The target is an AbiJ-NTD4 domain-containing protein from an unclassified Bradyrhizobium.

Target sequence: MAEDMEQRKRLSFEQAEGIEPLPAQLQLREISPKLRAALWHLVHGHLIRARQHAEYSHDYIGKPWSTILKDEYVDRQHGMVDDFDDTAKNLIAQVRDIFERQNYTAIFGWLEFVIKHPSCPPNFAGEVEGTLRLCQAAYRVVDKKVICPIGSETEHATIVRAFADLASTQFNGARAHLRNASSHLTAGKC

Starting minibinder: SMSPEELEQFIEILRSFVDYGNEHGLPIDEASRRFLAETGVQLTESMRLGFKYFKRYLEDVQAEQQ

Structure prediction before any mutation:
């Protein structure tokens, strides 16, 4: 009862009037308008701050984002480096287009590339994770590496722990017991 | 997303996969093909997707260790 009252206090006018639905758990491959806007708000803030701190001119985006965006153009888009238009106006418009108009694979692929980039701001992965959680996306960030299809906090915590534990044995470094083909009846099924 | 029971089964399947790959000294993609073929383990659609993402996670871990 008290918890319901607190949640109702946070409703927008449109939600309270029944014109706009309350946020619901998103399905796989789904990006809501709220999630698009929230992710763009996060990324736009980073780009604007990098522009404001550009060494020579606010016509350009400063490090680390200038490096990240150039590497994305070359390494992910396979663009020719001398065709990279590094003006702030162009870069911001191109990234905006991804979040405003492109599908979930383009959005999450871009975010994952950035998260994995050596120059990625240290707080960025956590900010993306928080945004995904608050918008109830069916994806979460695992260990600053991969955006995985995970729809609940319990599932997320379990997956993060399991992936880290299993990978810590190093795939080629630990001996493992696996039932052979002739013993499929006793295979390690869950 | 997976139910709690489905998730527990998925994690056990992943553990068996890692054990298999380590025992045979196989690259990730080859280990996954042989593991699935030899064990006949049944994967739900959610588990198949999760398995794909775990392989991606392992690839990133290996790349960082280079």
């Amino acid at each position: 009862m008290a918890e319901d009252m607190e949640q109702r206090k946070r409703l927008s006018f449109e939600q309270a009037e029944g014109i706009e639905p309350l946020p619901a758990q998103l399905q796989l491959r789904e990006i809501s308008p709220k999630l698009r806007a929230a992710l763009w708000h996060l990324v736009h803030g980073h780009l604007i701050r990098a522009r404001q701190h550009a060494e020579y001119s606010h016509d350009y985006i400063g490090k680390p984002w200038s490096t990240i965006l150039k590497d994305e153009y070359v390494d992910r888009q396979h663009g020719m480096v001398d065709d990279f238009d590094d003006t702030a106006k162009n870069l911001i418009a191109q990234v905006r287009d991804i979040f405003e108009r492109q599908n979930y694979t383009a959005i999450f692929g871009w975010l994952e590339f950035v998260i994995k980039h050596p120059s990625c701001p240290p707080n960025f992965a956590g900010e993306v994770e928080g945004t995904l959680r608050l918008c109830q996306a069916a994806y979460r960030v695992v260990d600053k590496k991969v955006i995985c299809p995970i729809g609940s906090e319990t599932e997320h915590a379990t997956i993060v722990r399991a992936f880290a534990d299993l990978a810590s044995t190093q795939f080629n470094g630990a001996r493992a017991h696996l039932r052979n083909a002739s013993s499929h009846l006793t295979a390690g099924k869950c | 997303s997976m139910s709690p029971e489905e998730l527990e089964q998925f994690i056990e399947i992943l553990r068996s996969f890692v054990d298999y790959g380590n025992e045979h000294g196989l690259p990730i993609d080859e280990a996954s093909r042989r593991f699935l073929a030899e064990t006949g383990v049944q994967l739900t659609e959610s588990m198949r997707l999760g398995f794909k993402y775990f392989k991606r996670y392992l690839e990133d871990v290996q790349a960082e260790q280079q």

All structures and binding effects here are model predictions, and experiments might show something different.

The first mutant is F54Y, in the binder's third helix, where Phe54 rests against the target's Phe163 and Leu166. Here's the takeaway for F54Y: predicted binding deteriorates sharply. Tyr54 keeps the same partners, so the likely cost is its hydroxyl, a polar group brought into a hydrophobic patch with no evident hydrogen-bond partner.

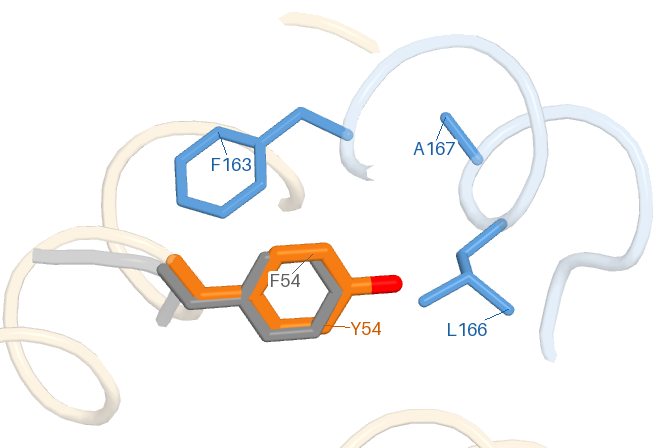
F54Y beside the target's Phe163, Leu166 and Ala167, with the old side chain in gray, the new one in orange and target residues in blue. Dashes in these pictures mark polar contacts in a single prediction; the text counts only contacts that most of the models share.

E8A/Q65R changes Glu8 in the first helix, which has no lasting contact with the target, and Gln65 at the end of the third, which lies against the target's Gln170. Modelled in the complex, this mutant is seemingly a stronger binder, and it becomes the best design so far. Ala8 makes no steady contact either, and Arg65 only brushes the target's Gln170 and Asn172. These contacts do not explain the gain, which cannot be assigned to either mutation alone.

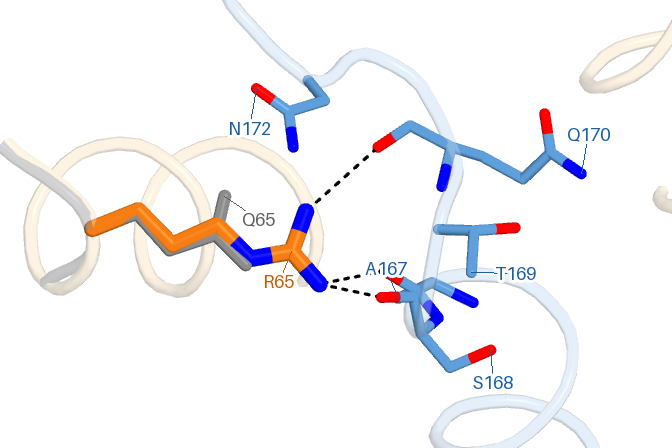
Q65R near the target's Ala167, Gln170 and Asn172, with the old binder laid onto the new pose.

P27E replaces a proline in the loop before the binder's second helix, where it grazes the target's Phe171. The result is predicted to be a poorer binder than the best design so far. Glu27 makes the same faint contact, but the binder's Gln62 loses its hydrogen bond to the backbone of Phe171. Proline's rigidity may help hold this end of the binder in place.

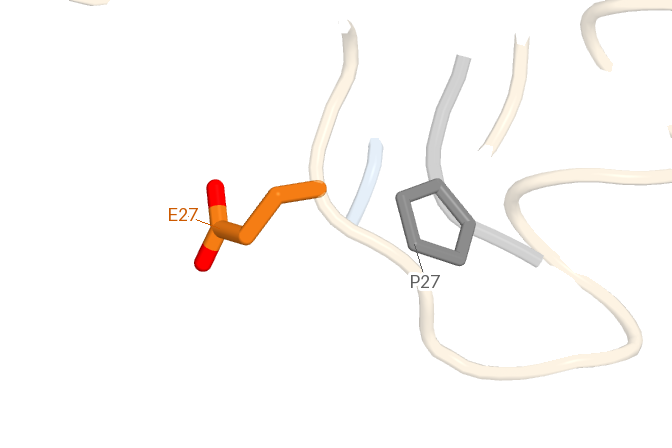
P27E, with no target residue close enough to be drawn.

E23D/F54Y shortens Glu23, a first-helix residue just within reach of the target's Arg179, and puts tyrosine in place of Phe54 against the target's Phe163 and Leu166. The pair is predicted to make the design bind far worse. The mutant cannot be placed reliably on the target, so its contacts are unknown. F54Y was costly alone and could account for this, leaving the effect of Asp23 unresolved.

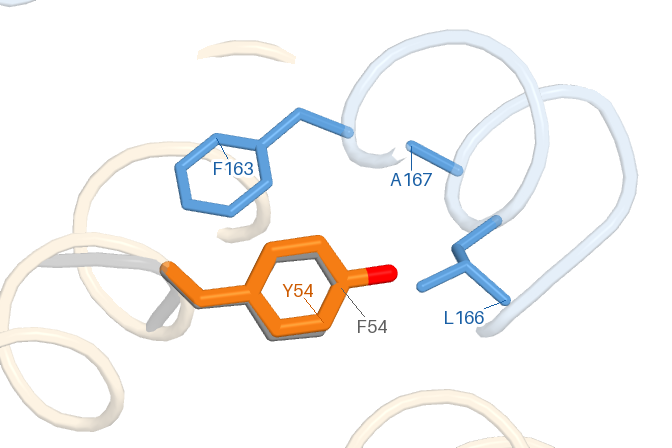
F54Y near the target's Phe163, Leu166 and Ala167, with the mutant laid onto the earlier design's pose.

Q62E turns an amide into an acid in the third helix, where Gln62 hydrogen-bonds to the backbone of the target's Phe171. The takeaway is that predicted binding deteriorates. Glu62 only skims the target's Asn172, Ala174 and Arg175. The binder's Asn22 gains contact with Phe171, while its Arg65 ends up near the like-charged Arg175. A carboxylate cannot donate a hydrogen bond as an amide can, which plausibly makes it a poorer partner for this loop's backbone.

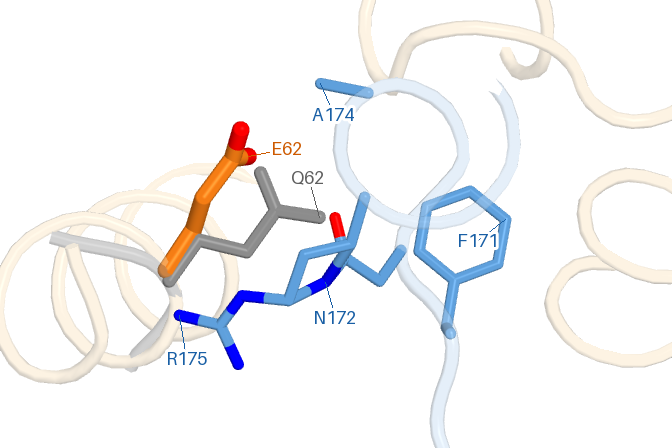
Q62E beside the target's Phe171, Asn172, Ala174 and Arg175.

G25H/V61I enlarges Gly25, a loop residue in marginal contact with the target's Ala176, and Val61, which sits in the third helix against the target's Lys145 and Ala167. In the modelled complex, this is seemingly a much weaker binder. His25 finds no steady partner, Ile61 keeps only Lys145, and the binder's Asp60 stops packing against that lysine. The loop may need glycine's backbone freedom, or isoleucine may fit poorly; the pair does not separate these possibilities.

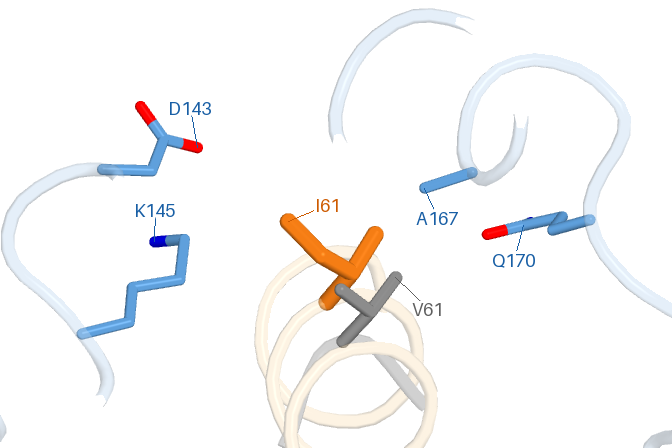
V61I among the target's Asp143, Lys145, Ala167 and Gln170.

F17L/R34K alters Phe17, which reaches from the first helix to the target's Phe171, and Arg34, which has no stable target contact from the second. This mutant is predicted to bind less well than the best design so far. Neither new side chain holds on to the target, and the binder shifts. Its Tyr57 gains the target's Ala164, but Ile28 and Leu58 leave Phe171, and Gln62 loses its hydrogen bond there. Removing the ring at 17 may loosen the cluster around Phe171, though a part for Lys34 cannot be excluded.

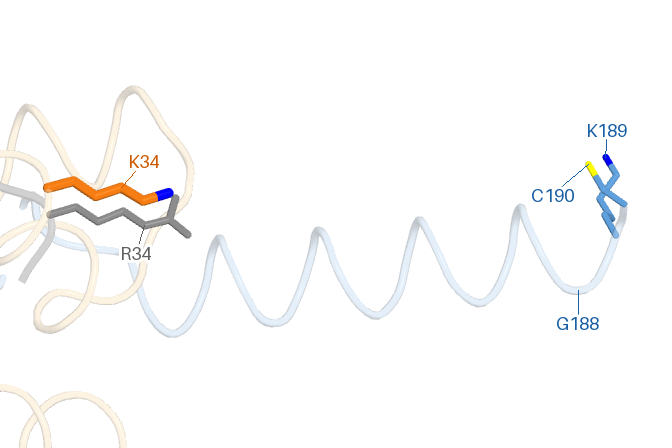
R34K near the target's Gly188, Lys189 and Cys190.

F10V/F17I replaces two aromatic residues in the first helix: Phe10, which lies on the target's Ile159, and Phe17, on its Phe171. Together they are expected to make the design bind far worse. No trustworthy binding arrangement emerges. Valine and isoleucine are smaller than phenylalanine and branch close to the backbone, so they could both leave gaps and weaken the helix.

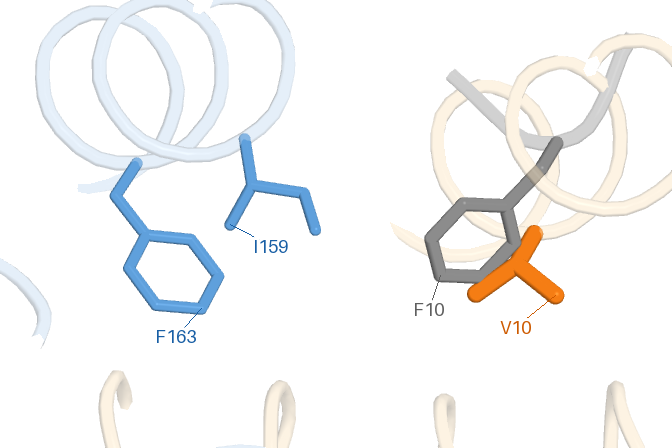
F10V beside the target's Ile159 and Phe163.

R56H/D60S changes two charged residues a turn apart in the third helix. Arg56 forms a salt bridge with the target's Glu112 but sits close to its positive Lys116. Asp60 forms a salt bridge with Lys116 and packs against both it and the target's Lys145. Here the takeaway is that predicted binding improves, and both mutations join the best design so far.

His56 hydrogen-bonds to Glu112 and nestles against it and the target's Val146, while Ser60 hydrogen-bonds to Lys116. The binder's Tyr53 gives up Val146, and its Val61 gives up the target's Ala167. Compact, largely neutral side chains may suit this patch of mixed charge because they keep polar contacts without the repulsion from Lys116. The credit belongs to the pair.

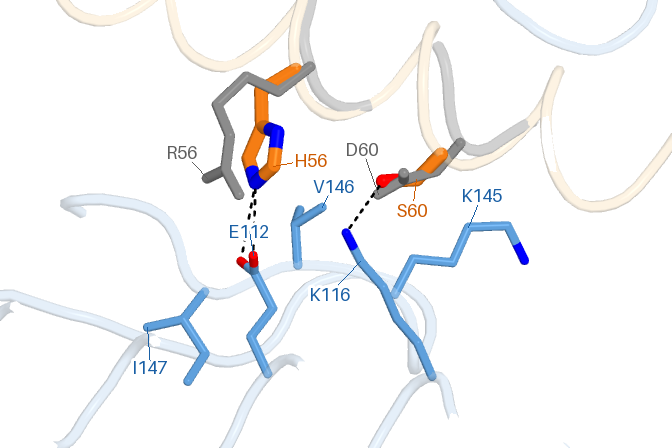
R56H and D60S facing the target's Glu112, Lys116, Lys145, Val146 and Ile147.

K52P/H56R puts proline at Lys52, a third-helix position with no regular target contact, and restores arginine at His56, which engages the target's Glu112 and Val146. Modelled with the target, the mutant appears to be a much weaker binder. Pro52 has no steady contact, and Arg56 regains both the salt bridge to Glu112 and the unfavorable closeness to the target's Lys116. The binder moves, with Ser60 losing Lys116 and Phe17 losing the target's Phe171. Proline probably distorts the main binding helix, so the loss cannot be blamed on arginine alone.

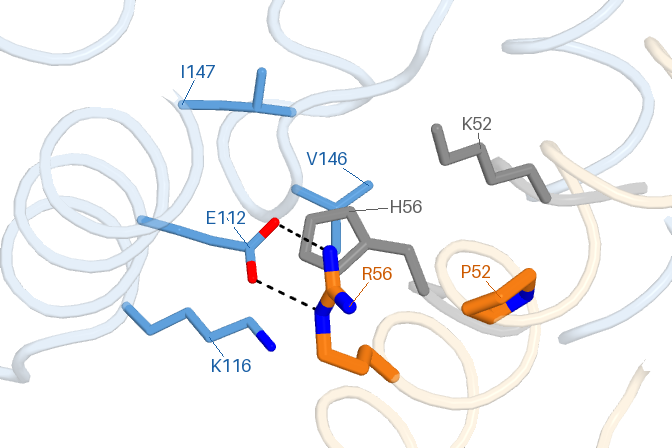
H56R and K52P near the target's Glu112, Lys116, Val146 and Ile147, with the old binder laid onto the new pose.

Y57L/E64L places two leucines in the third helix. Tyr57 lies among the target's Val142, Asp143, Lys145, Val146, Phe163 and Ala167 and hydrogen-bonds to Asp143, while Glu64 forms a salt bridge with Lys145. This is expected to be a far poorer binder than the best design so far. Its position on the target is too uncertain to read contacts from. Leucine offers neither tyrosine's ring and hydroxyl nor glutamate's charge, so either loss, or both, could be responsible.

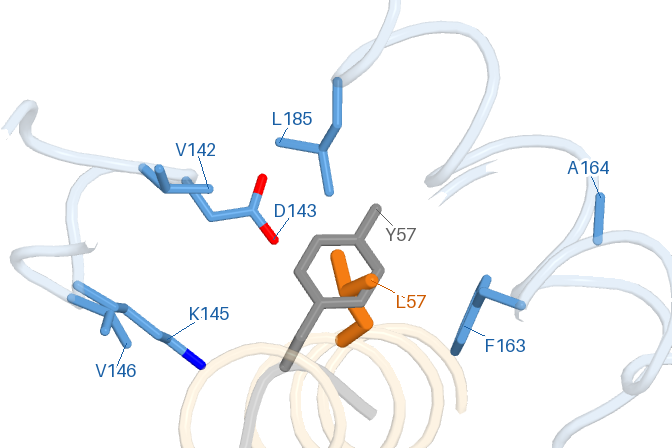
Y57L amid the target's Val142, Asp143, Lys145, Val146, Phe163, Ala164 and Leu185.

M2H/Q66Y changes the binder's two ends, where Met2 lightly touches the target's Glu155 and Gln66 its Arg175. The mutations are predicted to make it bind worse. His2 hydrogen-bonds to Glu155 through both backbone and side chain, but Tyr66 has no lasting contact, and the binder's Leu58 loses the target's Phe171. Hydrogen bonds at an exposed terminus compete with water and may be worth less than the lost packing.

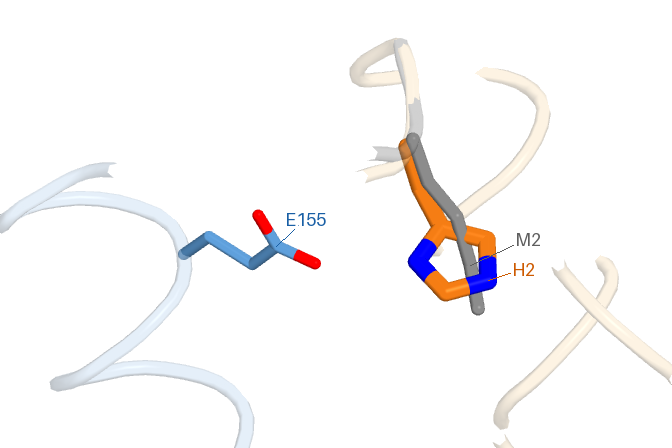
M2H beside the target's Glu155.

F54R puts a positive charge where the binder's Phe54 meets the target's Phe163 and Leu166. The takeaway for F54R is a steep fall in predicted binding. The mutant yields no dependable pose. As with tyrosine, the likely trouble is a polar group on a hydrophobic surface, here with the added cost of burying a charge.

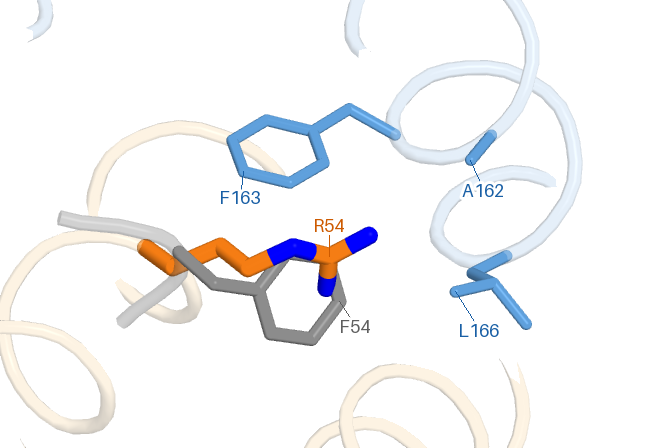
F54R near the target's Ala162, Phe163 and Leu166, with the mutant laid onto the earlier design's pose.

L58F/Q62E changes Leu58, which presses on the target's Ala167 and Phe171 from the third helix, and Gln62, which at this stage only grazes Phe171. In the model, this mutant is seemingly a weaker binder. Phe58 keeps both partners and adds the target's Thr169, which Glu62 just reaches. The binder's Val18 also gains the target's Leu166, and its Tyr57 gains Ala164. The added packing does not explain a loss. Q62E was unfavorable alone and may be so here, leaving the value of Phe58 open.

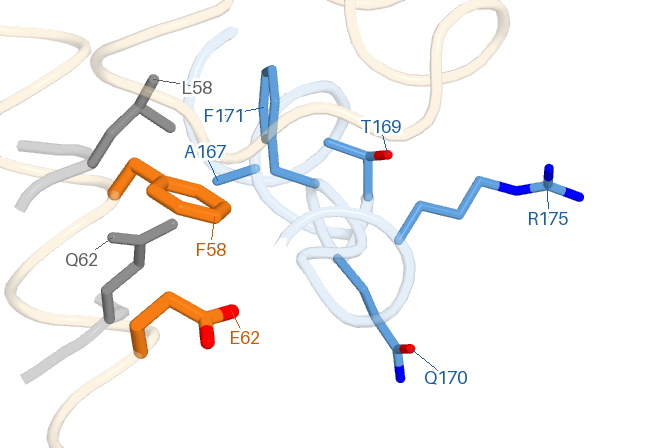
L58F and Q62E beside the target's Ala167, Thr169, Gln170, Phe171 and Arg175.

G50M adds a side chain in the third helix, where Gly50 scarcely touches the target's Phe163. The mutant is predicted to be a better binder than the best design so far, and replaces it. Met50 packs against the target's Cys148, Pro149, Ile150, Ile159 and Phe163. Its flexible, nonpolar side chain appears to fill a hydrophobic hollow that glycine left empty, and methionine also favors a helix more than glycine does.

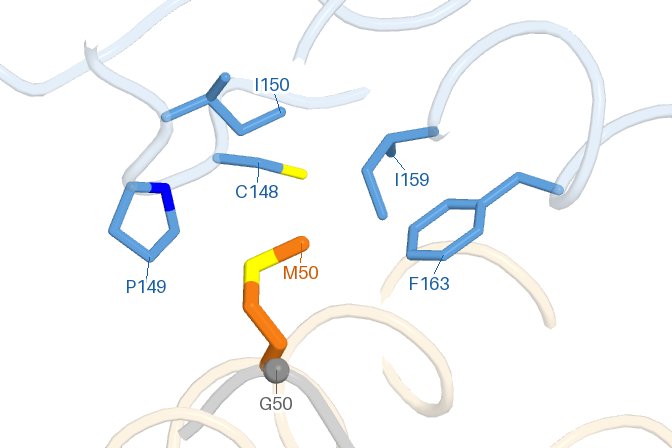
G50M among the target's Cys148, Pro149, Ile150, Ile159 and Phe163.

F54Y is now made with Met50 one turn away, and with Phe54 still lying on the target's Phe163 and Leu166. It is predicted to make the design bind worse. Tyr54 keeps both partners and the binder's Met2 gains a backbone hydrogen bond to the target's Glu155, but Met50 loses the target's Cys148 and Ile159. The hydroxyl again seems ill suited to this patch, and may also disturb the neighboring methionine.

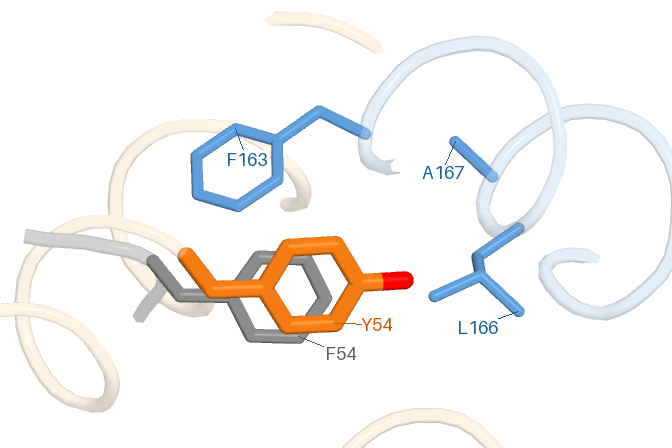
F54Y beside the target's Phe163, Leu166 and Ala167.

The best design overall carries E8A/G50M/R56H/D60S/Q65R. It is predicted to bind far better than the starting design, with a confidently modelled interface.

Final sequence: SMSPEELAQFIEILRSFVDYGNEHGLPIDEASRRFLAETGVQLTESMRLMFKYFKHYLESVQAERQ

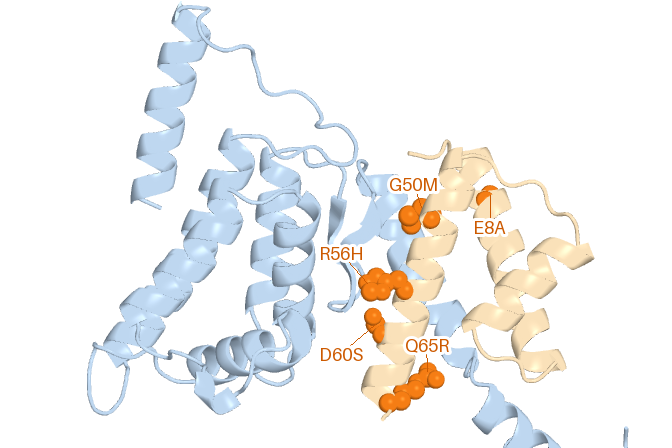
The final complex, with the target in pale blue, the binder in pale orange and the side chains that differ from the start as orange spheres.

The predictions favor a binder that covers the hydrophobic face of the target's helix around Ile159, Phe163 and Leu166 with nonpolar side chains. The clearest evidence is for phenylalanine at binder position 54 and methionine at 50, which extends the packing to the target's Cys148, Pro149 and Ile150. The binder's Leu7, Phe10, Ile11, Leu14, Leu49 and Tyr53 surround this core, though only Phe10 among them was varied.

Beside it, the models favor keeping the binder's Tyr57, with its ring packed and its hydroxyl on the target's Asp143, and Glu64 opposite the target's Lys145. The mixed charges of the target's Glu112 and Lys116 appear best met by small hydrogen-bonding residues, His56 and Ser60. Evidence for each of these comes from paired mutations.

Around the target's Phe171 loop, the predictions favor hydrogen-bond donors and an undisturbed binder shape. In the final model, the binder's Asn22, Gln62 and Arg65 bond to the backbone of the target's Thr169, Phe171 and Ala167, respectively, and its Ile28 packs on Phe171.

The predictions argue against tyrosine or arginine at binder position 54 and glutamate at 27 or 62. With less certainty, they also disfavor shrinking the binder's Phe10 or Phe17, enlarging Gly25 and Val61 together, and placing proline within the third helix.